Researcher: The target is a DUF7793 domain-containing protein from Saprospira, possibly just one domain of it: MEKQLPWGKMYLQNGVFICDIAKGAHIDVAEMDIWADTAAEFSAGQPFTFVVNLSDMKSVSKEARRLKVYDDERLHIIAGAIQIKSVLSKMLANFFLQMNKIPSPIKIFNEREKALAWLANLEKDYKN

The starting binder is a nanobody: EVQLVESGGGLVQAGGSLRLSCVASGITVSTNLLAWYRQPPGNERDWVATIWGDETGYADSVKGRFTVSRDNAKNTLYLQMNSLEPEDTATYYCWDFSSDIWGQGTLVTVSS

Backbone model:
């Protein structure tokens, strides 16, 4: 399962829902809504883990940073990994604060394989 | 148990300098994403600086005047504040992303 958009690519990899944000992308509520709709479709209502790769993202709007998509009743999030490459700004710092208001575990990584390993452990613990 | 303890705040004249410390236990300062925030009187908590690995980031209002750093052997995060201005008056907090733990804060007052 795969969906390609101008602002990013979403797909399943070994049961993990992955979103790679395109270089220079601006993320607003509409993009977040598409992420939530796609996550609901690809998870088929089951609990899931995700990766969002923000490494090349240009900006996320103030409204999108409130992360209202996490209140979506269709989504049963086990845990999420945020992949970043470098350099922190006020926008990213405040985004990270909002991520920690989410009841599900969220962690930051600079390497995809480490993020996937962490999520696999949490998925296993969740199902036990 | 994760704990963060800030110190080094006080009263300083405009143009002066202070160095804040944040001593951490229960986490590893060298690997964690750590940040300084500040809350001016009557205002919301606002981002100041972040450190993660070798990366640092600063709010525009403090860039060039403030430096975030750490001492891994002492498991301590620092904020060096130079050329202080009255608008830098705030309670300063350190924060750890992975644990979502805040310190108790240290008050900095910059007089004109």
């Amino acid at each position: 399962m795969e969906k390609q958009l101008p602002w990013g690519k979403m797909y399943l990899q070994n049961g993990v829902f992955i979103c790679d944000i395109a270089k220079g992308a601006h993320i607003d509520v509409a993009e977040m809504d598409i992420w939530a709709d796609t996550a609901a479709e690809f998870s088929a209502g089951q609990p899931f883990t995700f990766v969002v790769n923000l490494s090349d993202m240009k900006s996320v709007s103030k409204e999108a940073r409130r992360l209202k998509v996490y209140d979506d009743e269709r989504l049963h999030i086990i845990a999420g990994a945020i992949q970043i490459k470098s350099v922190l700004s006020k926008m990213l710092a405040n985004f990270f604060l909002q991520m920690n208001k989410i009841p599900s575990p969220i962690k930051i990584f600079n390497e995809r394989e480490k993020a996937l390993a962490w999520l696999a452990n949490l998925e296993k613990d969740y199902k036990n | 148990e994760v704990q963060l303890v800030e110190s080094g705040g006080g009263l300083v004249q405009a143009g002066g300098s202070l160095r804040l410390s944040c001593v951490a236990s229960g986490i590893t300062v060298s690997t964690n994403l750590l940040a300084w925030y500040r809350q001016p009187p009557g205002n919301e908590r606002d981002w100041v600086a972040t450190i993660w690995g070798d990366e640092t980031g600063y709010a525009d209002s403090v860039k060039g005047r403030f430096t975030v750093s750490r001492d891994n052997a002492k498991n301590t995060l620092y904020l060096q504040m130079n050329s202080l201005e009255p608008e830098d008056t705030a309670t300063y907090y350190c924060w750890d992303f992975s644990s979502d733990i805040w310190g108790q804060g240290t008050l900095v007052t910059v007089s004109s």

Which part of the target are we looking at?

Modeller: The site includes helical residues K90, A93, F96, L97, M99 and N100, strand residues I84 and I106 to F109, and loop residues K85, S86, L88, S89 and N110. Numbering is sequential along each chain, not by an antibody scheme. All structures and binding changes here are computed, and none is measured. Each step is compared with the reference, the best design so far.

Researcher: What does T50H do in the binder's CDR2?

Modeller: Predicted affinity falls. Histidine replaces a small, branched side chain with a larger polar ring. The model cannot place either this variant or the starting design on the target with confidence, so no contact explains the drop.

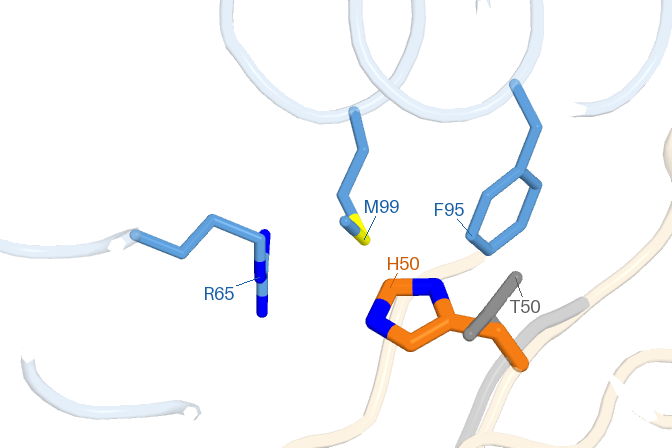
T50H near target R65, F95 and M99, with the old binder laid onto the new pose; in all close-ups the old side chain is gray, the new one orange and the target blue. The close-ups each come from a single predicted structure, whose polar contacts are dashed; the discussion ignores those that don't recur across predictions.

Researcher: And L33I, in CDR1?

Modeller: It comes out behind in the prediction. Isoleucine is as large and hydrophobic as leucine but branches closer to the backbone. Shape may therefore matter, though neither design has a reliable pose to show how.

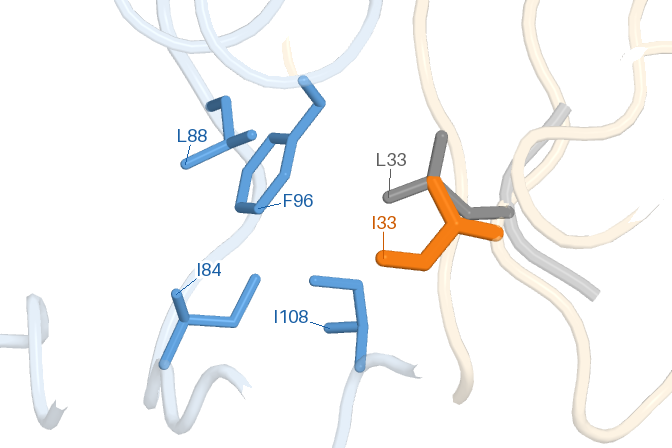
L33I with target I84, L88, F96 and I108.

Researcher: How about F97Y, in CDR3?

Modeller: That is predicted to be neutral, and the reference stays. Tyrosine keeps the ring and adds a hydroxyl. With both poses uncertain, this says little about whether a settled interface would accept that polar group.

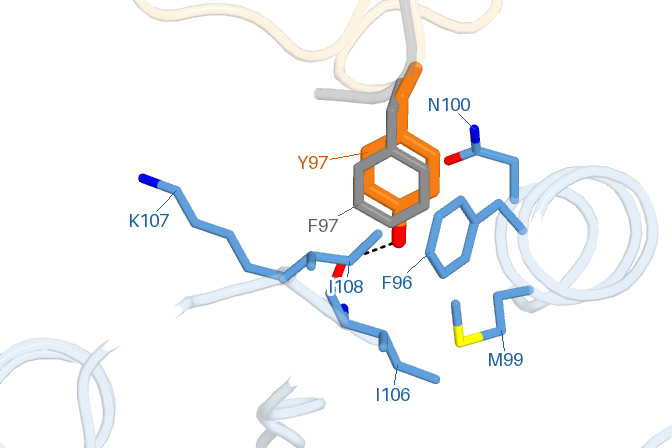
F97Y with target F96, M99, N100, I106, K107 and I108.

Researcher: What happens with G57S, in CDR2?

Modeller: The variant is less likely to bind, by the model. Serine adds a small side chain and restricts a backbone that glycine leaves flexible. Either could be the cost, since there is no dependable pose to inspect.

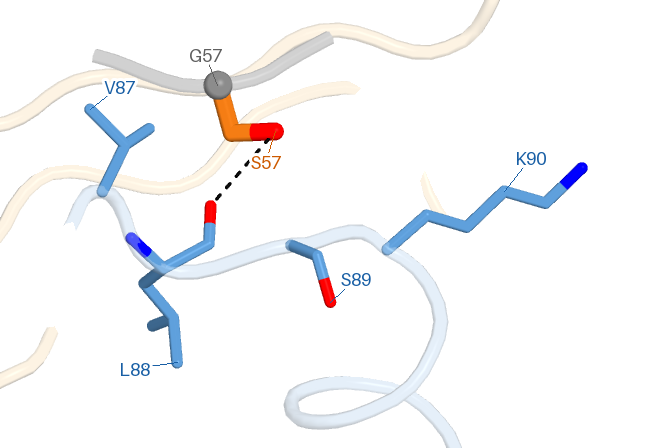
G57S with target V87, L88, S89 and K90.

Researcher: What about T50Q?

Modeller: Predicted affinity is lower. Glutamine is polar like threonine, but longer and more flexible. The placement remains uncertain, so I can only note that it shares extra size with histidine.

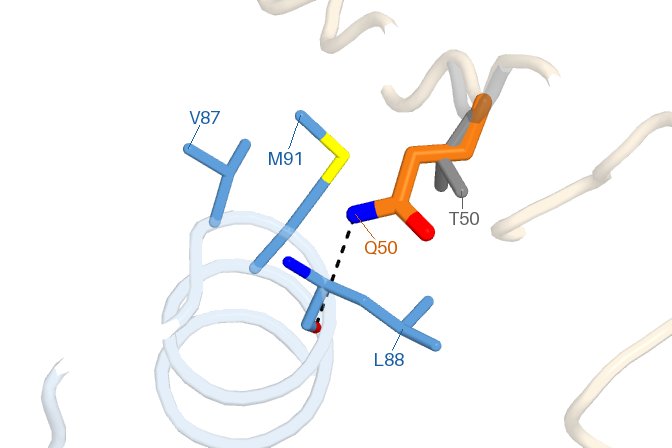
T50Q near target V87, L88 and M91, with the old binder laid onto the new pose.

Researcher: And E55M, also in CDR2?

Modeller: Predicted affinity rises, and this becomes the reference. The binder now has a confident pose, with M55 resting against target S86. Methionine has roughly glutamate's reach without its charge, so it probably pays less for shedding water to lie against this loop. The old glutamate had no reliable placement to compare.

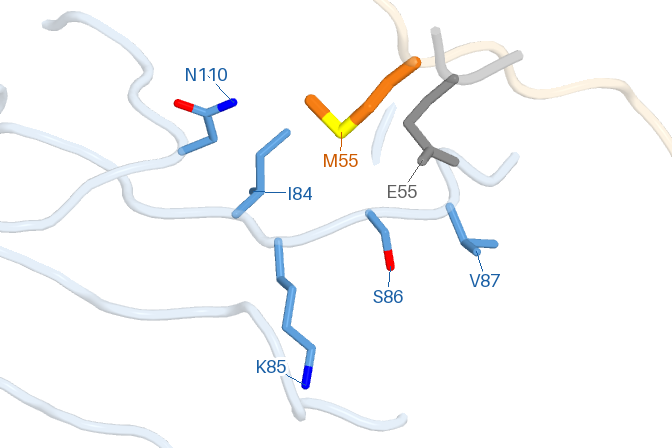
E55M with target I84, K85, S86, V87 and N110.

Researcher: With M55 in place, what does G57V do?

Modeller: It is predicted to be strongly deleterious. In the reference, binder G57 just grazes target L88, and with valine the pose becomes uncertain. A branched side chain may not fit where the two backbones come close.

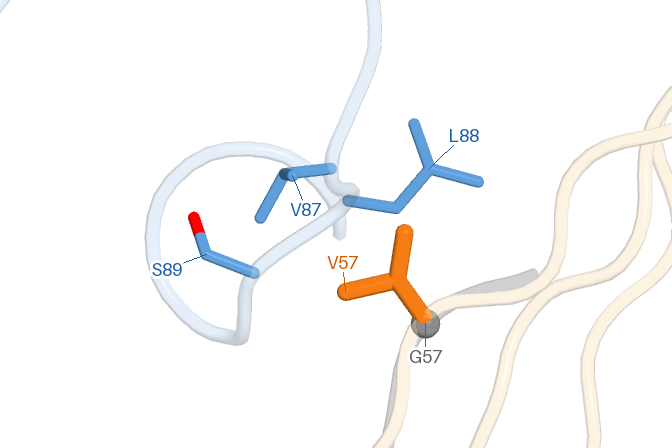
G57V laid onto the earlier design's pose, with target V87, L88 and S89.

Researcher: And G57L?

Modeller: Predicted affinity falls sharply. Glycine's light touch on target L88 gives way to an unreliable pose. Leucine branches farther out than valine and could in principle pair with L88, but hydrophobicity apparently cannot make up for the added bulk.

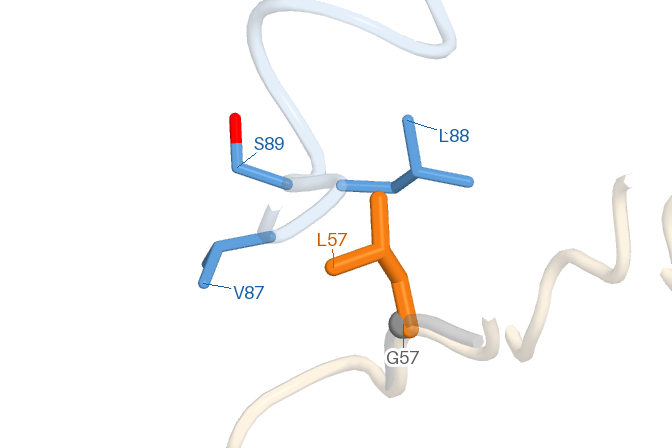
G57L laid onto the earlier design's pose, with target V87, L88 and S89.

Researcher: Back in CDR1, what about L33M?

Modeller: It comes out behind in the prediction. Binder L33 sits against target F96. Methionine keeps that contact and reaches target I108, but binder M55 loses its contact with S86. The longer chain may shift the binder, making a local gain at a cost elsewhere.

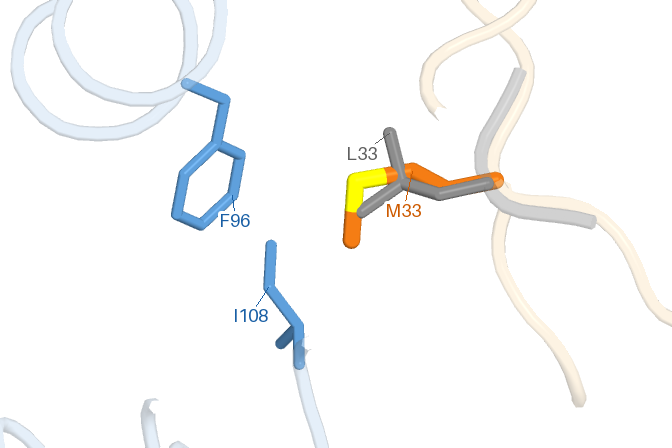
L33M with target F96 and I108.

Researcher: How does F97W fare?

Modeller: By the model, it is far less likely to bind. Binder F97 nestles against target F96, N100 and I108, and its backbone makes a hydrogen bond to N100. With tryptophan, no trustworthy pose remains. The earlier tyrosine result suggests that a single ring may be tolerated, whereas the fused rings are probably too wide.

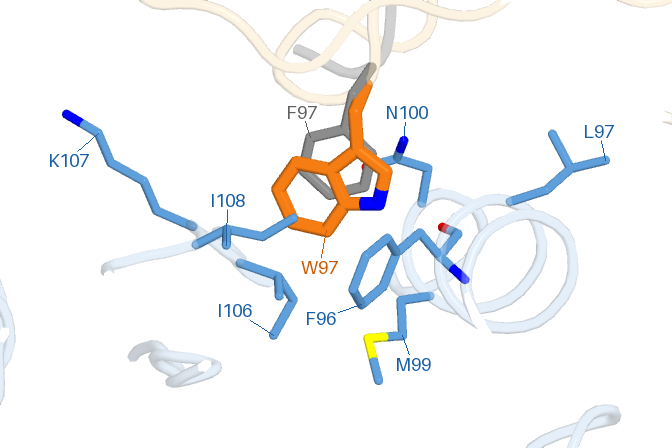
F97W with target F96, L97, M99, N100, I106, K107 and I108.

Researcher: What about T56G, in CDR2?

Modeller: Predicted affinity is much lower. Binder T56 only brushes target L88, yet with glycine the pose turns uncertain. So slight a contact hardly explains this. Threonine may help hold the shape of CDR2, which glycine would loosen.

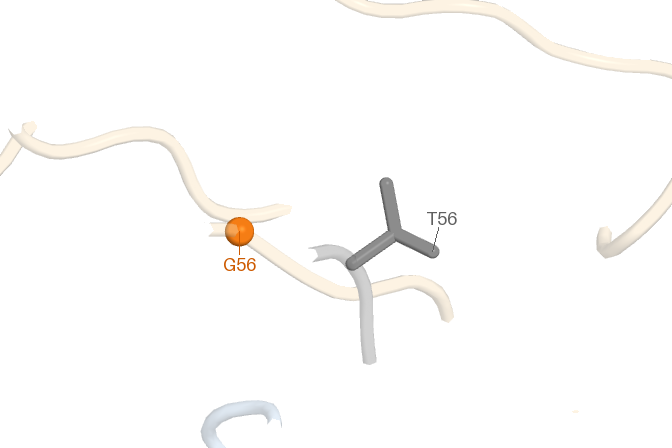
T56G, with no target residue close enough to be drawn.

Researcher: And G57K?

Modeller: That comes out far behind in the prediction. The glancing contact with target L88 is replaced by a placement the model cannot settle. Lysine is flexible and charged, unlike valine and leucine, which suggests that the shared problem is having a side chain at all.

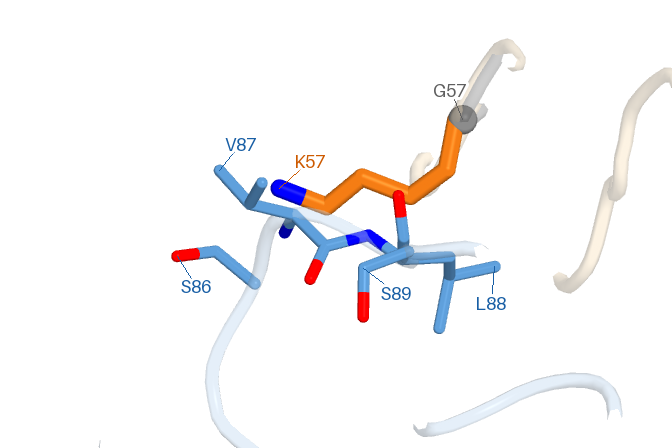
G57K laid onto the earlier design's pose, with target S86, V87, L88 and S89.

Researcher: What does T50Y do?

Modeller: Predicted affinity drops steeply. Binder T50 lies against target L88, whereas the tyrosine variant has no reliable pose. Histidine, glutamine and tyrosine are all larger than threonine, so I infer that space here is limited.

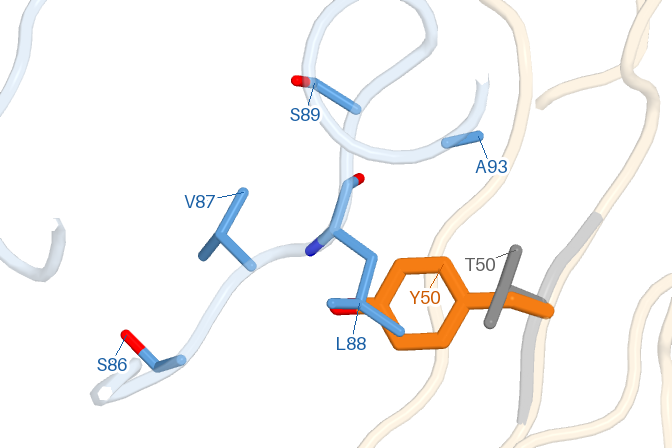
T50Y laid onto the earlier design's pose, with target S86, V87, L88, S89 and A93.

Researcher: How about W52F, in CDR2?

Modeller: It is predicted to be beneficial and joins E55M in the reference. Binder W52 contacts target I84, I108, F109 and N110. Phenylalanine keeps the hydrophobic partners and gives up N110. Meanwhile binder M55 gains target K85, and binder F97 gains target M99. The smaller ring may let the neighbouring loops settle closer while still covering the strand residues.

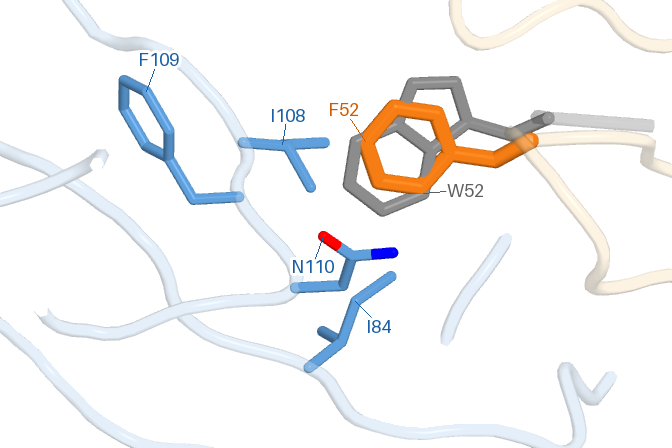
W52F with target I84, I108, F109 and N110.

Researcher: And D100G, in the binder's CDR3?

Modeller: Predicted affinity rises greatly, so the reference now carries this mutation too. Binder D100 presses against target N100, while glycine scarcely meets it. Elsewhere, binder M55 picks up target L88. Removing the side chain may relieve crowding, spare the cost of burying a charge, or free the loop's backbone. This step cannot separate those explanations.

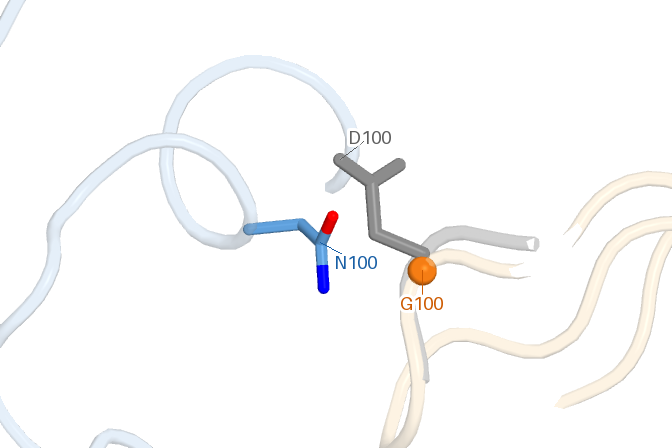
D100G with target N100.

Researcher: On that background, what about G57A?

Modeller: It is much less likely to bind, by the model. Alanine turns glycine's faint contact with target L88 into proper packing, but binder M55 loses L88. Even a methyl group may wedge the surfaces apart, or the loop may need a backbone shape that favors glycine. Both ideas fit the other substitutions here.

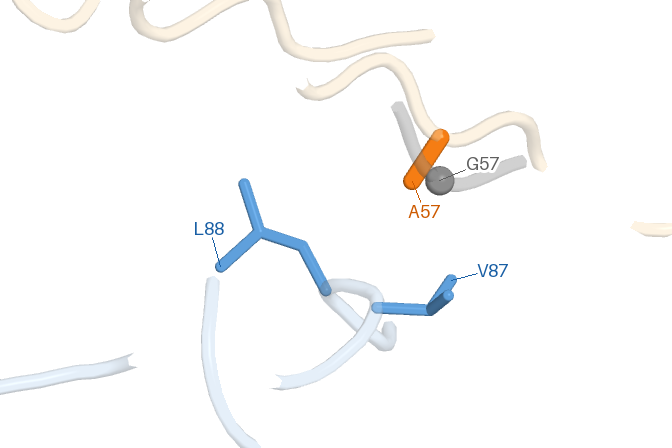
G57A with target V87 and L88.

Researcher: What happens with G100Y in the binder?

Modeller: The prediction puts it far behind. Where glycine only skims target N100, tyrosine lies against M99, N100 and K101. However, binder W95 and F97 both lose their packing on N100, and the hydrogen bond from F97's backbone goes too. The ring seems to displace more valuable contacts. Since uncharged tyrosine and charged aspartate both trail glycine, charge alone is unlikely to be the explanation.

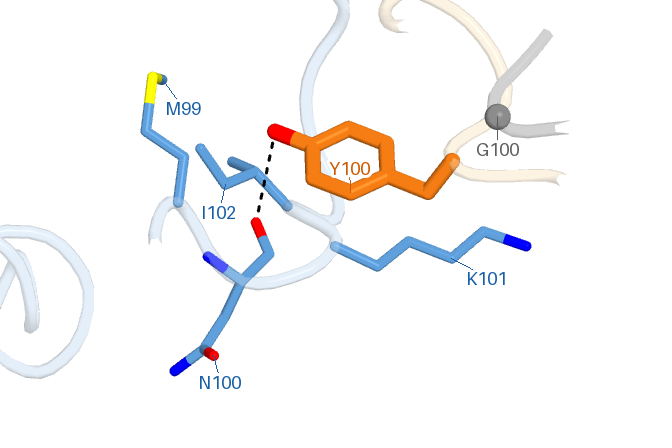
G100Y with target M99, N100, K101 and I102.

Researcher: And G57Y?

Modeller: Predicted affinity is far lower. Glycine's slight contact with target L88 again gives way to an uncertain pose. A large ring apparently suits this spot no better than the aliphatic or charged side chains.

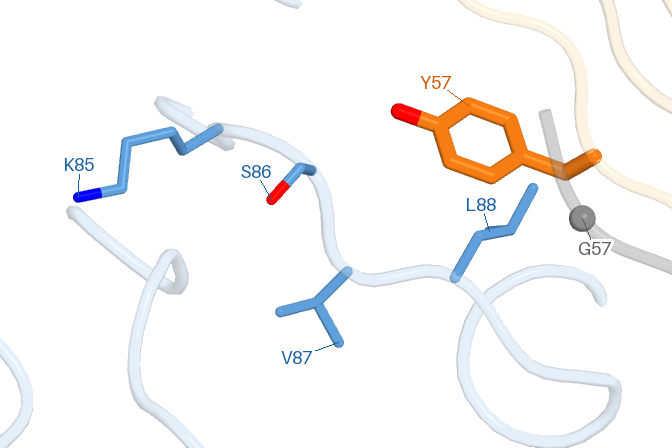
G57Y with target K85, S86, V87 and L88.

Researcher: Which design is best overall?

Modeller: The one carrying W52F/E55M/D100G: EVQLVESGGGLVQAGGSLRLSCVASGITVSTNLLAWYRQPPGNERDWVATIFGDMTGYADSVKGRFTVSRDNAKNTLYLQMNSLEPEDTATYYCWDFSSGIWGQGTLVTVSS

Its predicted affinity is far higher than that of the starting design, and its modelled interface is confident.

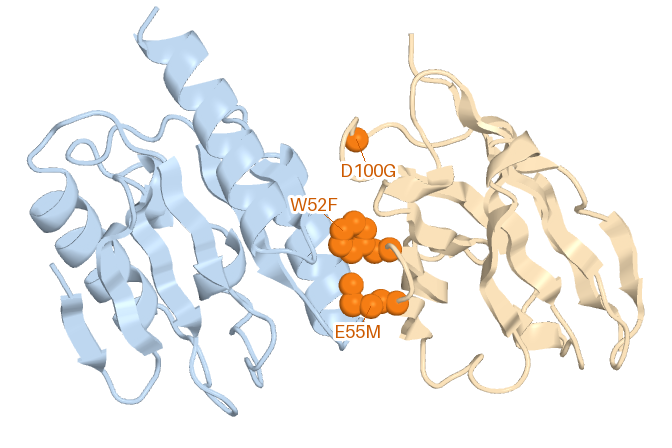
The whole final complex, with the target pale blue, the binder pale orange and the side chains that differ from the start as orange spheres.

Researcher: So what does this target want from a binder?

Modeller: The predictions favor closely fitted hydrophobic side chains over its helix and strands. Binder F97 covers target F96, M99, I106 and I108, and meets N100 through both packing and a backbone hydrogen bond. Binder L33 sits on F96 and I108. Binder F52 lies on I84, I108 and F109, and in this design reaches N110 as well. Along the target's loop, the model prefers uncharged M55, which spans I84, K85, S86 and L88, with compact T50 also on L88.

Other binder residues hold the helix. W95 contacts target F96, L97 and N100, W47 contacts S89, K90 and A93, and W102 contacts L97. Y37 also packs on L97 and hydrogen-bonds to the backbone of A93, while D46 forms a salt bridge with K90. These positions are not varied in any step, so their individual worth is unknown.

The predictions also favor glycine at binder positions 57 and 100, and keeping T56. They argue against any side chain at 57, larger residues at 50, tryptophan at 52 or 97, glutamate at 55, and swapping L33 for isoleucine or methionine. An added contact deserves caution here, because L33M, G57A and G100Y each gain packing locally, lose it elsewhere and lower predicted affinity.